Designing a minibinder against a deazaflavin-dependent oxidoreductase

The surface this binder covers is a patchwork of helix, strand and loop, where leucines, prolines and aromatic rings lie among charged side chains and exposed backbone. It belongs to a nitroreductase family deazaflavin-dependent oxidoreductase from Streptomycetaceae. All structures and shifts in binding described here are computed predictions, not laboratory observations.

The target sequence: MSERLQRNQLVIDEFRSAGGVVGGDFAGTPLLLLTTTGARTGEQHTMPLLYLKDGERLVVFGANGGREHHPGWYHNLLADPSALVEIGKGSFKVTAAATEGEERARLWAQQLPLTPYFADFATRAGSRIIPVVVLTRSDV

The starting binder, 65 residues in three helices: SEELERAKAEYRRAQREYLAALEQVNSSRATPEQRERFRRAKPEALAKAEEYVKHNRDDYDPFEN

At the start, the binder's first helix lies against target Pro30, Gln110, Pro113 and Leu114, and its second against target Pro113 and Pro116. The third helix and tail reach target Phe26, Leu50 and several arginines. Each design is made from the best so far, called the parent, and compared with it. Changes always refer to binder positions.

What happens with E23K+L46H+F63H? In the binder, Glu23 grazes target Lys53, Leu46 rests on target Pro113, and Phe63 sits among target Val11, Phe26, Leu31, Pro48 and Leu50. Computed binding goes down sharply, and the design cannot be placed reliably on the target. Polar histidines may suit these greasy sites poorly, though no single change can be blamed.

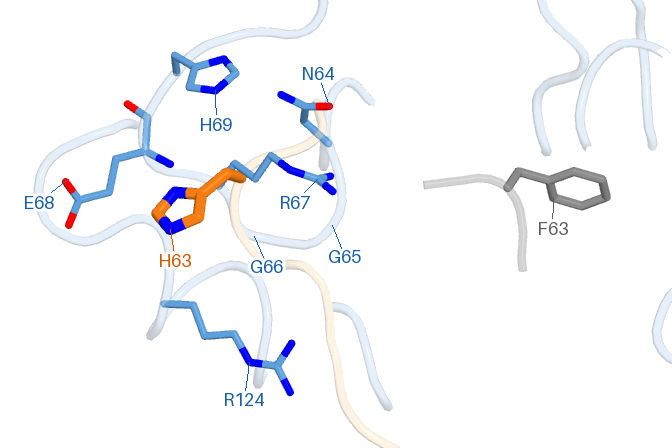
F63H laid onto the parent's pose near target Asn64, Arg67 and Arg124, with the old side chain gray, the new one orange and target residues blue. The close-ups each come from a single predicted structure, whose polar contacts are dashed; the text follows the consensus of the predictions, so the two can differ.

How does Q15F+A49E+E64D fare? The binder's Gln15 touches target Leu114, its Ala49 meets target Pro116, and its Glu64 forms salt bridges with target Arg4, Arg7 and Arg67. The design ranks far lower, with no dependable pose. Pressing a charge against a proline ring is one plausible cost among several.

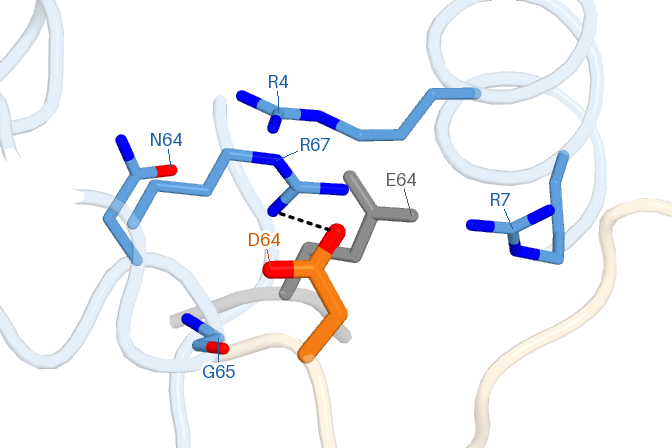
E64D with target Arg4, Arg7 and Arg67.

Does L22M+S27V, on the first helix, make a difference? Binder Leu22 leans on target Gln110, and binder Ser27 just reaches target Gly55. Predicted affinity is about the same, so the parent stays. The methionine settles on target Leu52 and the valine finds no steady partner, while binder Asn26 rearranges its hydrogen bonds. One contact seems to have been traded for another of similar worth.

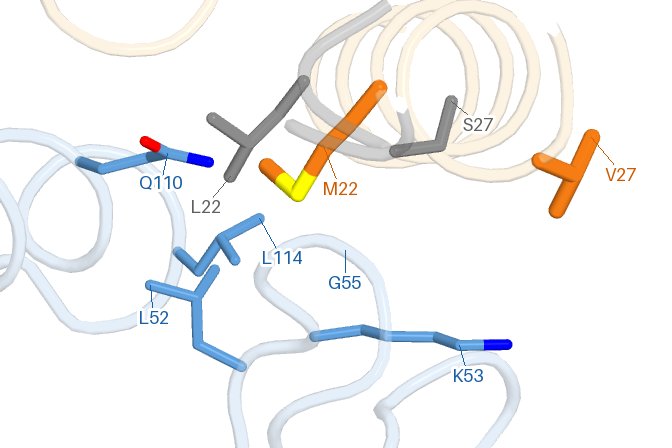
L22M+S27V with target Leu52, Gly55 and Gln110.

What about R12M+A49P? Binder Arg12 skims target Asp25 and Thr29, while binder Ala49 lies against target Pro116. This design is expected to be a much weaker binder, and its placement is uncertain. Proline lacks the amide hydrogen that a helix relies on, so it may distort the second helix, although losing the arginine could also matter.

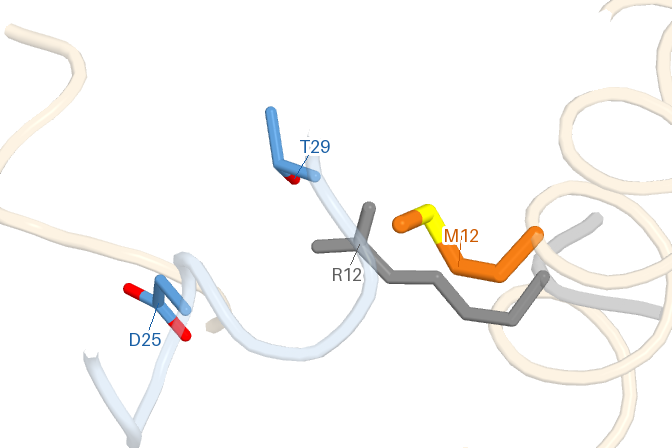
R12M laid onto the parent's pose beside target Asp25 and Thr29.

What does L46F do alone? The leucine, on the second helix, contacts target Pro113. Predicted affinity decreases greatly. No trustworthy pose emerges, but here the loss belongs to one change. Both side chains are hydrophobic, which suggests that the site cares about shape and fits a branched leucine better than a flat ring.

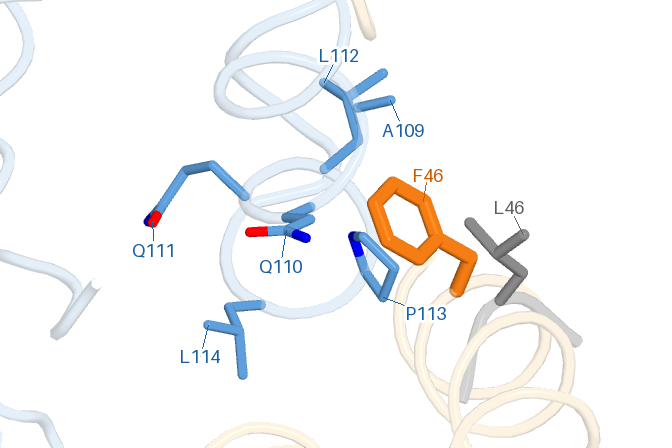
L46F laid onto the parent's pose near target Leu112, Pro113 and Leu114.

And L46W+D61F+P62D? Besides the leucine on target Pro113, this replaces binder Asp61, against target Phe121, and binder Pro62, against target Phe26. It comes out behind in the prediction, without a reliable pose. A ring may again fit poorly at binder position 46, but the other changes obscure its share.

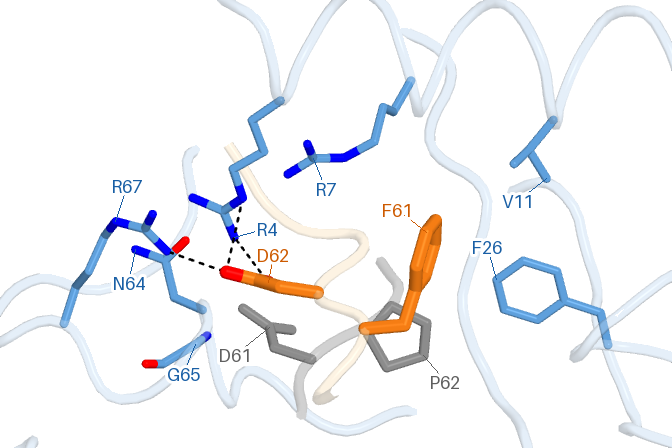
D61F+P62D with target Arg4, Arg7, Phe26 and Arg67.

Where does S27D+E64N land? The serine lightly brushes target Gly55, and the glutamate pairs with target Arg4, Arg7 and Arg67. The design ranks lower. Its position on the target is too uncertain for contacts to explain why, and either change could be responsible.

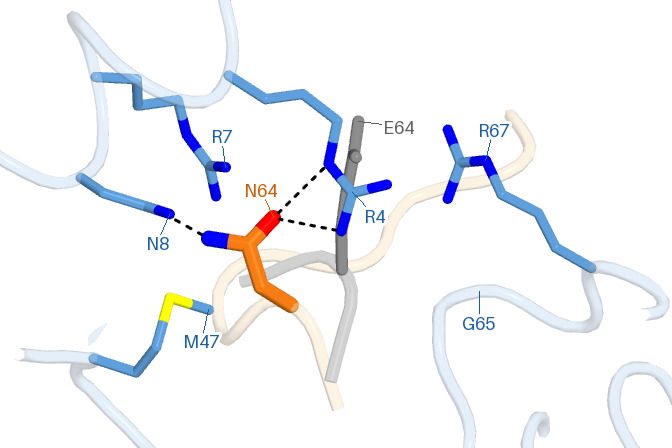
E64N with target Arg4, Arg7, Asn8 and Arg67.

What follows from N65L, at the binder's C terminus? The asparagine touches target Leu49, and its backbone hydrogen bonds to that of target Ala63, Asn64 and Gly65. Computed binding goes up, and this becomes the parent. The leucine nestles against target Phe26 and Pro48, probably gaining by covering nonpolar surface. Elsewhere, binder Tyr11 and Tyr52 pick up contact with target Pro116 while binder Asn26 loses some hydrogen bonds, so the effect reaches beyond the tail.

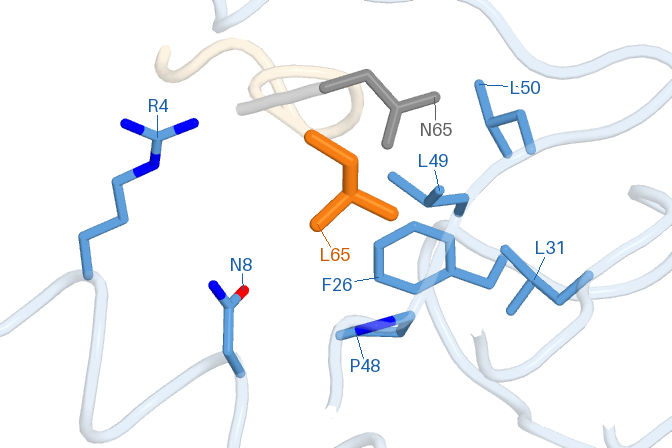
N65L with target Phe26, Pro48, Leu49 and Leu50.

How does the first helix take Y18F? Binder Tyr18 lies across target Pro113 and Leu114 and hydrogen bonds to the backbone of target Gln110. The design comes out far behind in the prediction and has no settled pose. Only a hydroxyl has been removed, so its bond to the target backbone is likely an important anchor.

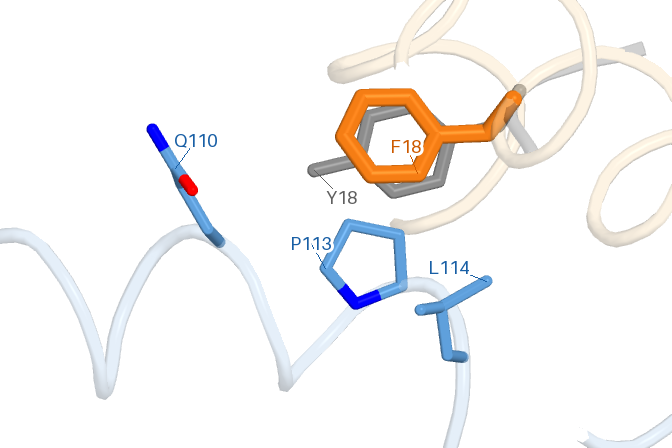
Y18F laid onto the parent's pose with target Gln110, Pro113 and Leu114.

What comes of E23D+F63W? In this parent, binder Glu23 has no steady partner, and binder Phe63 contacts target Thr29, Leu50 and Pro116. Predicted affinity increases, and both changes are carried forward. Neither new side chain holds a consistent contact in this model, so the contacts leave the gain unexplained.

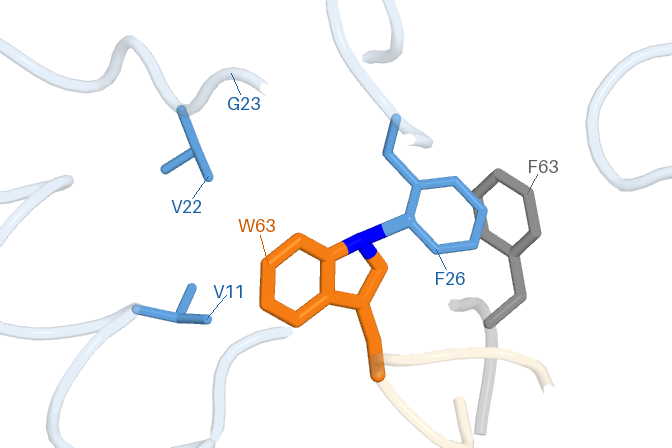
F63W, with the old binder laid onto the new pose, near target Val11, Val22, Gly23 and Phe26.

How does Y18F+P62W+L65N compare? The tyrosine bonds to the backbone of target Gln110, the proline touches target Asp25 and Phe26, and the leucine rests on target Pro48. Computed binding goes down steeply. Binder Phe18 still covers target Pro113 and Leu114 but lacks the hydrogen bond. The new tryptophan meets target Phe26 and Leu50, and the asparagine turns to target Arg4 and Met47. The loss plausibly reflects repeating Y18F and undoing N65L, which leaves the effect of P62W unknown.

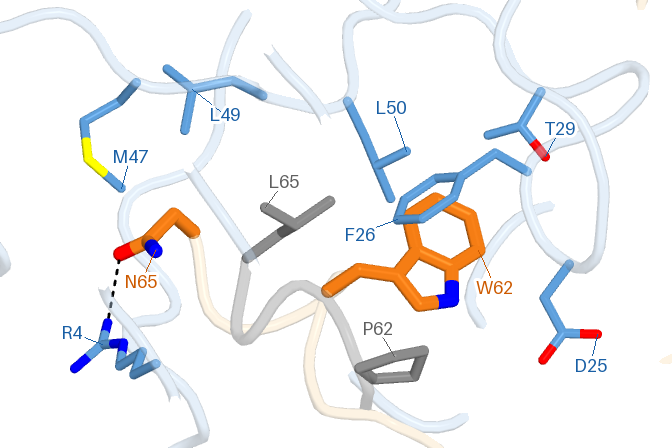
P62W+L65N with target Arg4, Phe26, Met47 and Leu50.

What is the effect of L22H+D58W? Binder Leu22 contacts target Gln110, while binder Asp58, on the third helix, has no regular contact. The design is expected to be a weaker binder. The histidine hydrogen bonds to target Gln110 and touches target Leu52 and Lys53, and the tryptophan reaches target Tyr117. However, binder Tyr11 loses its bond to the backbone of target Pro113, and binder Tyr52 leaves target Pro116. Those losses may outweigh the additions.

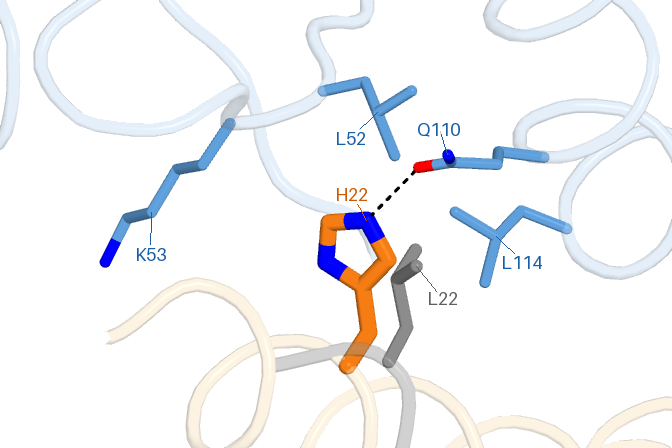
L22H with target Leu52, Lys53 and Gln110.

What does Q15K+A49S+P62E bring? The glutamine touches target Leu114 and bonds to its backbone, the alanine sits on target Pro116, and the proline meets target Asp25 and Phe26. The design ranks higher and becomes the parent. Binder Lys15 stays against target Leu114 while hydrogen bonding to target Thr29, a double role suited to a long chain with a polar tip. The serine makes only glancing contact, and the glutamate touches target Phe26 despite the like charge of target Asp25 nearby. Binder Arg57 gains a salt bridge to target Asp120, and binder Tyr60 settles onto target Tyr117 and Phe121. Any of these new contacts could contribute.

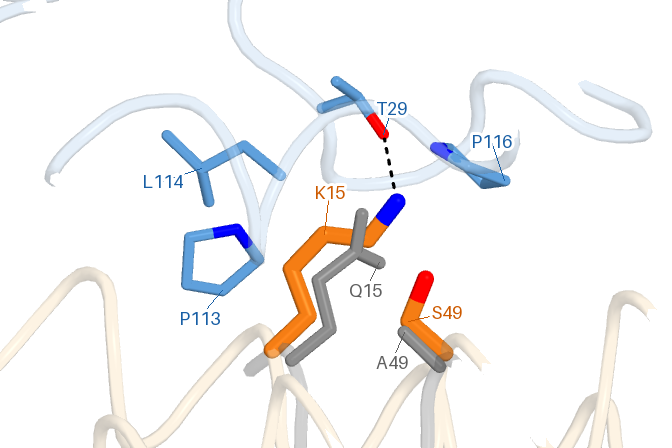
Q15K+A49S with target Thr29, Pro113, Leu114 and Pro116.

How does D59G+E64A turn out? Binder Asp59 sits near the like charge of target Asp25, and binder Glu64 forms salt bridges with target Arg7 and Arg67. The pair comes out ahead in the prediction and is kept. The glycine grazes target Tyr117, while the alanine gives up the salt bridges but retains a backbone hydrogen bond to target Arg4. Relief of charge repulsion may explain the gain, and the bridges appear dispensable in this setting.

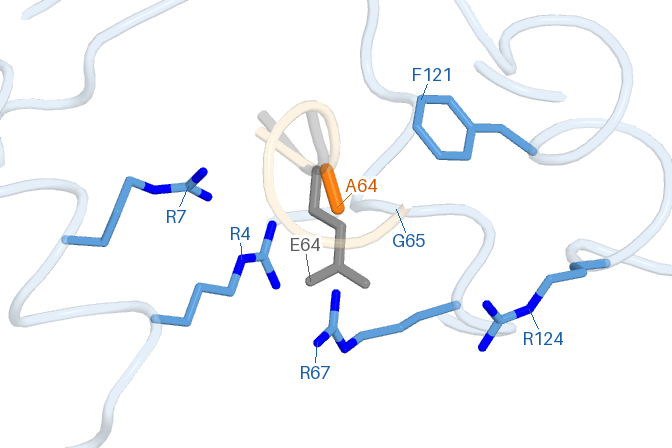
E64A with target Arg4, Arg7 and Arg67.

Does Y60D shift the prediction? This third-helix tyrosine lies against target Tyr117, Phe121 and Arg124, hydrogen bonding to that arginine and to the backbone of target Gly65. Computed binding is essentially level, and the parent is retained. The aspartate still touches both target rings and forms a salt bridge with target Arg124, which may offset what the tyrosine supplied.

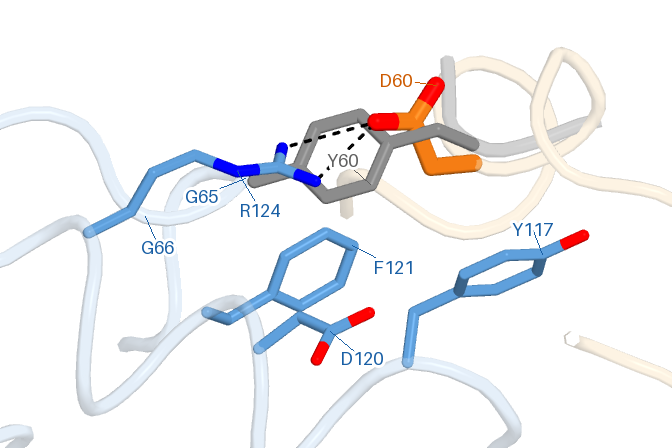
Y60D with target Gly65, Tyr117, Phe121 and Arg124.

What if W63F restores the original ring? In the current parent, binder Trp63 spreads over target Asp25, Phe26, Thr29, Leu50, Pro116 and Tyr117. Predicted affinity decreases. Phenylalanine keeps only target Pro116 and Tyr117, suggesting that it takes the larger indole to span the gap to the target loop carrying Phe26.

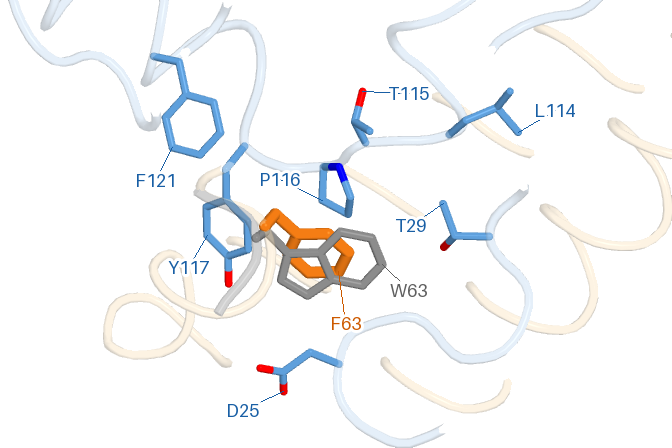
W63F with target Asp25, Thr29, Pro116 and Tyr117.

Where does L22Q+D58G stand? The leucine now only skims target Leu52 and Gln110, and the aspartate has no lasting contact. The design ranks about even with the parent and is not adopted. The glutamine brushes the same area, and the glycine finds no partner. Both positions seem peripheral in this parent.

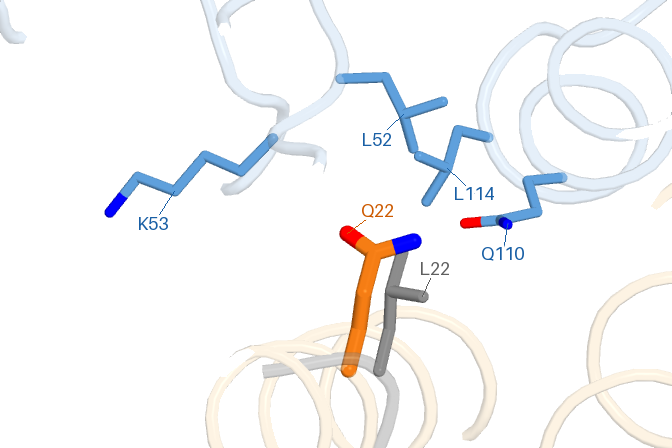
L22Q with target Leu52, Lys53, Gln110 and Leu114.

What results from K15H? The lysine lies along target Leu114 and hydrogen bonds to its backbone and to target Thr29. The design is expected to be a far weaker binder, and no credible pose is found. A shorter, stiffer histidine probably cannot link those partners as lysine does.

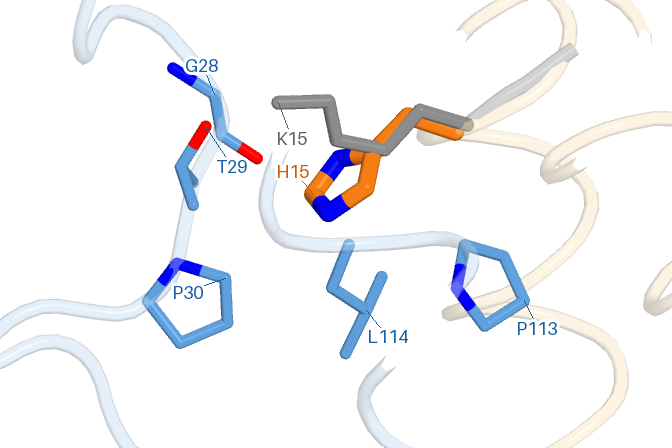
K15H laid onto the parent's pose near target Thr29, Pro30 and Leu114.

How does the second helix respond to L46Q+S49P? Binder Leu46 rests on target Leu112 and Pro113, and binder Ser49 lightly touches those residues and target Pro116. The design ranks much lower, with its placement unresolved. Lost hydrophobic contact and a helix disturbed by proline are both reasonable explanations, and they cannot be separated here.

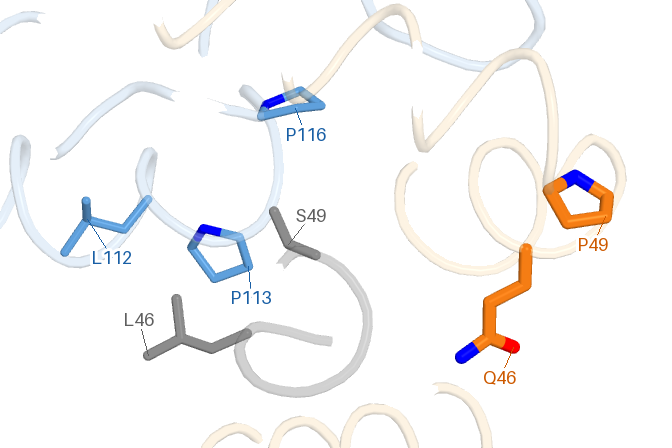
L46Q+S49P laid onto the parent's pose with target Leu112, Pro113 and Pro116.

The best design overall carries Q15K+E23D+A49S+D59G+P62E+F63W+E64A+N65L. It is expected to be a much stronger binder than the starting design, and its interface is modelled with confidence.

Its sequence: SEELERAKAEYRRAKREYLAALDQVNSSRATPEQRERFRRAKPEALAKSEEYVKHNRDGYDEWAL

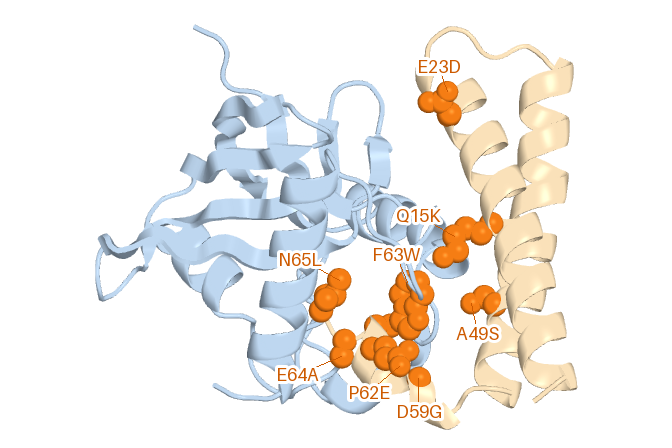
The whole final complex, with the target pale blue, the binder pale orange and side chains that differ from the start as orange spheres.

What, then, does this target want from a binder? The predictions favor a first helix that both covers the target stretch from Gln110 to Pro116 and hydrogen bonds to its backbone. Binder Tyr18 with its hydroxyl is the clearest case, joined by a long, flexible lysine at position 15. Binder Tyr11 plays a similar part in the model, though it is never varied. On the second helix, the predictions favor leucine at 46, against target Leu112 and Pro113, and are consistent with a small residue at 49. Near the binder's end, they favor tryptophan at 63 and leucine at 65, covering the nonpolar patch around target Phe26 and Leu50.

Binder positions 22 and 60 allow some variety, and position 64 can do without its charge, at least alongside D59G. The predictions argue against phenylalanine at 18 or 46, histidine at 15 and a smaller ring at 63. Proline or glutamate at 49, and an acid at 59 near target Asp25, also look worth avoiding, although that evidence comes only from combined changes.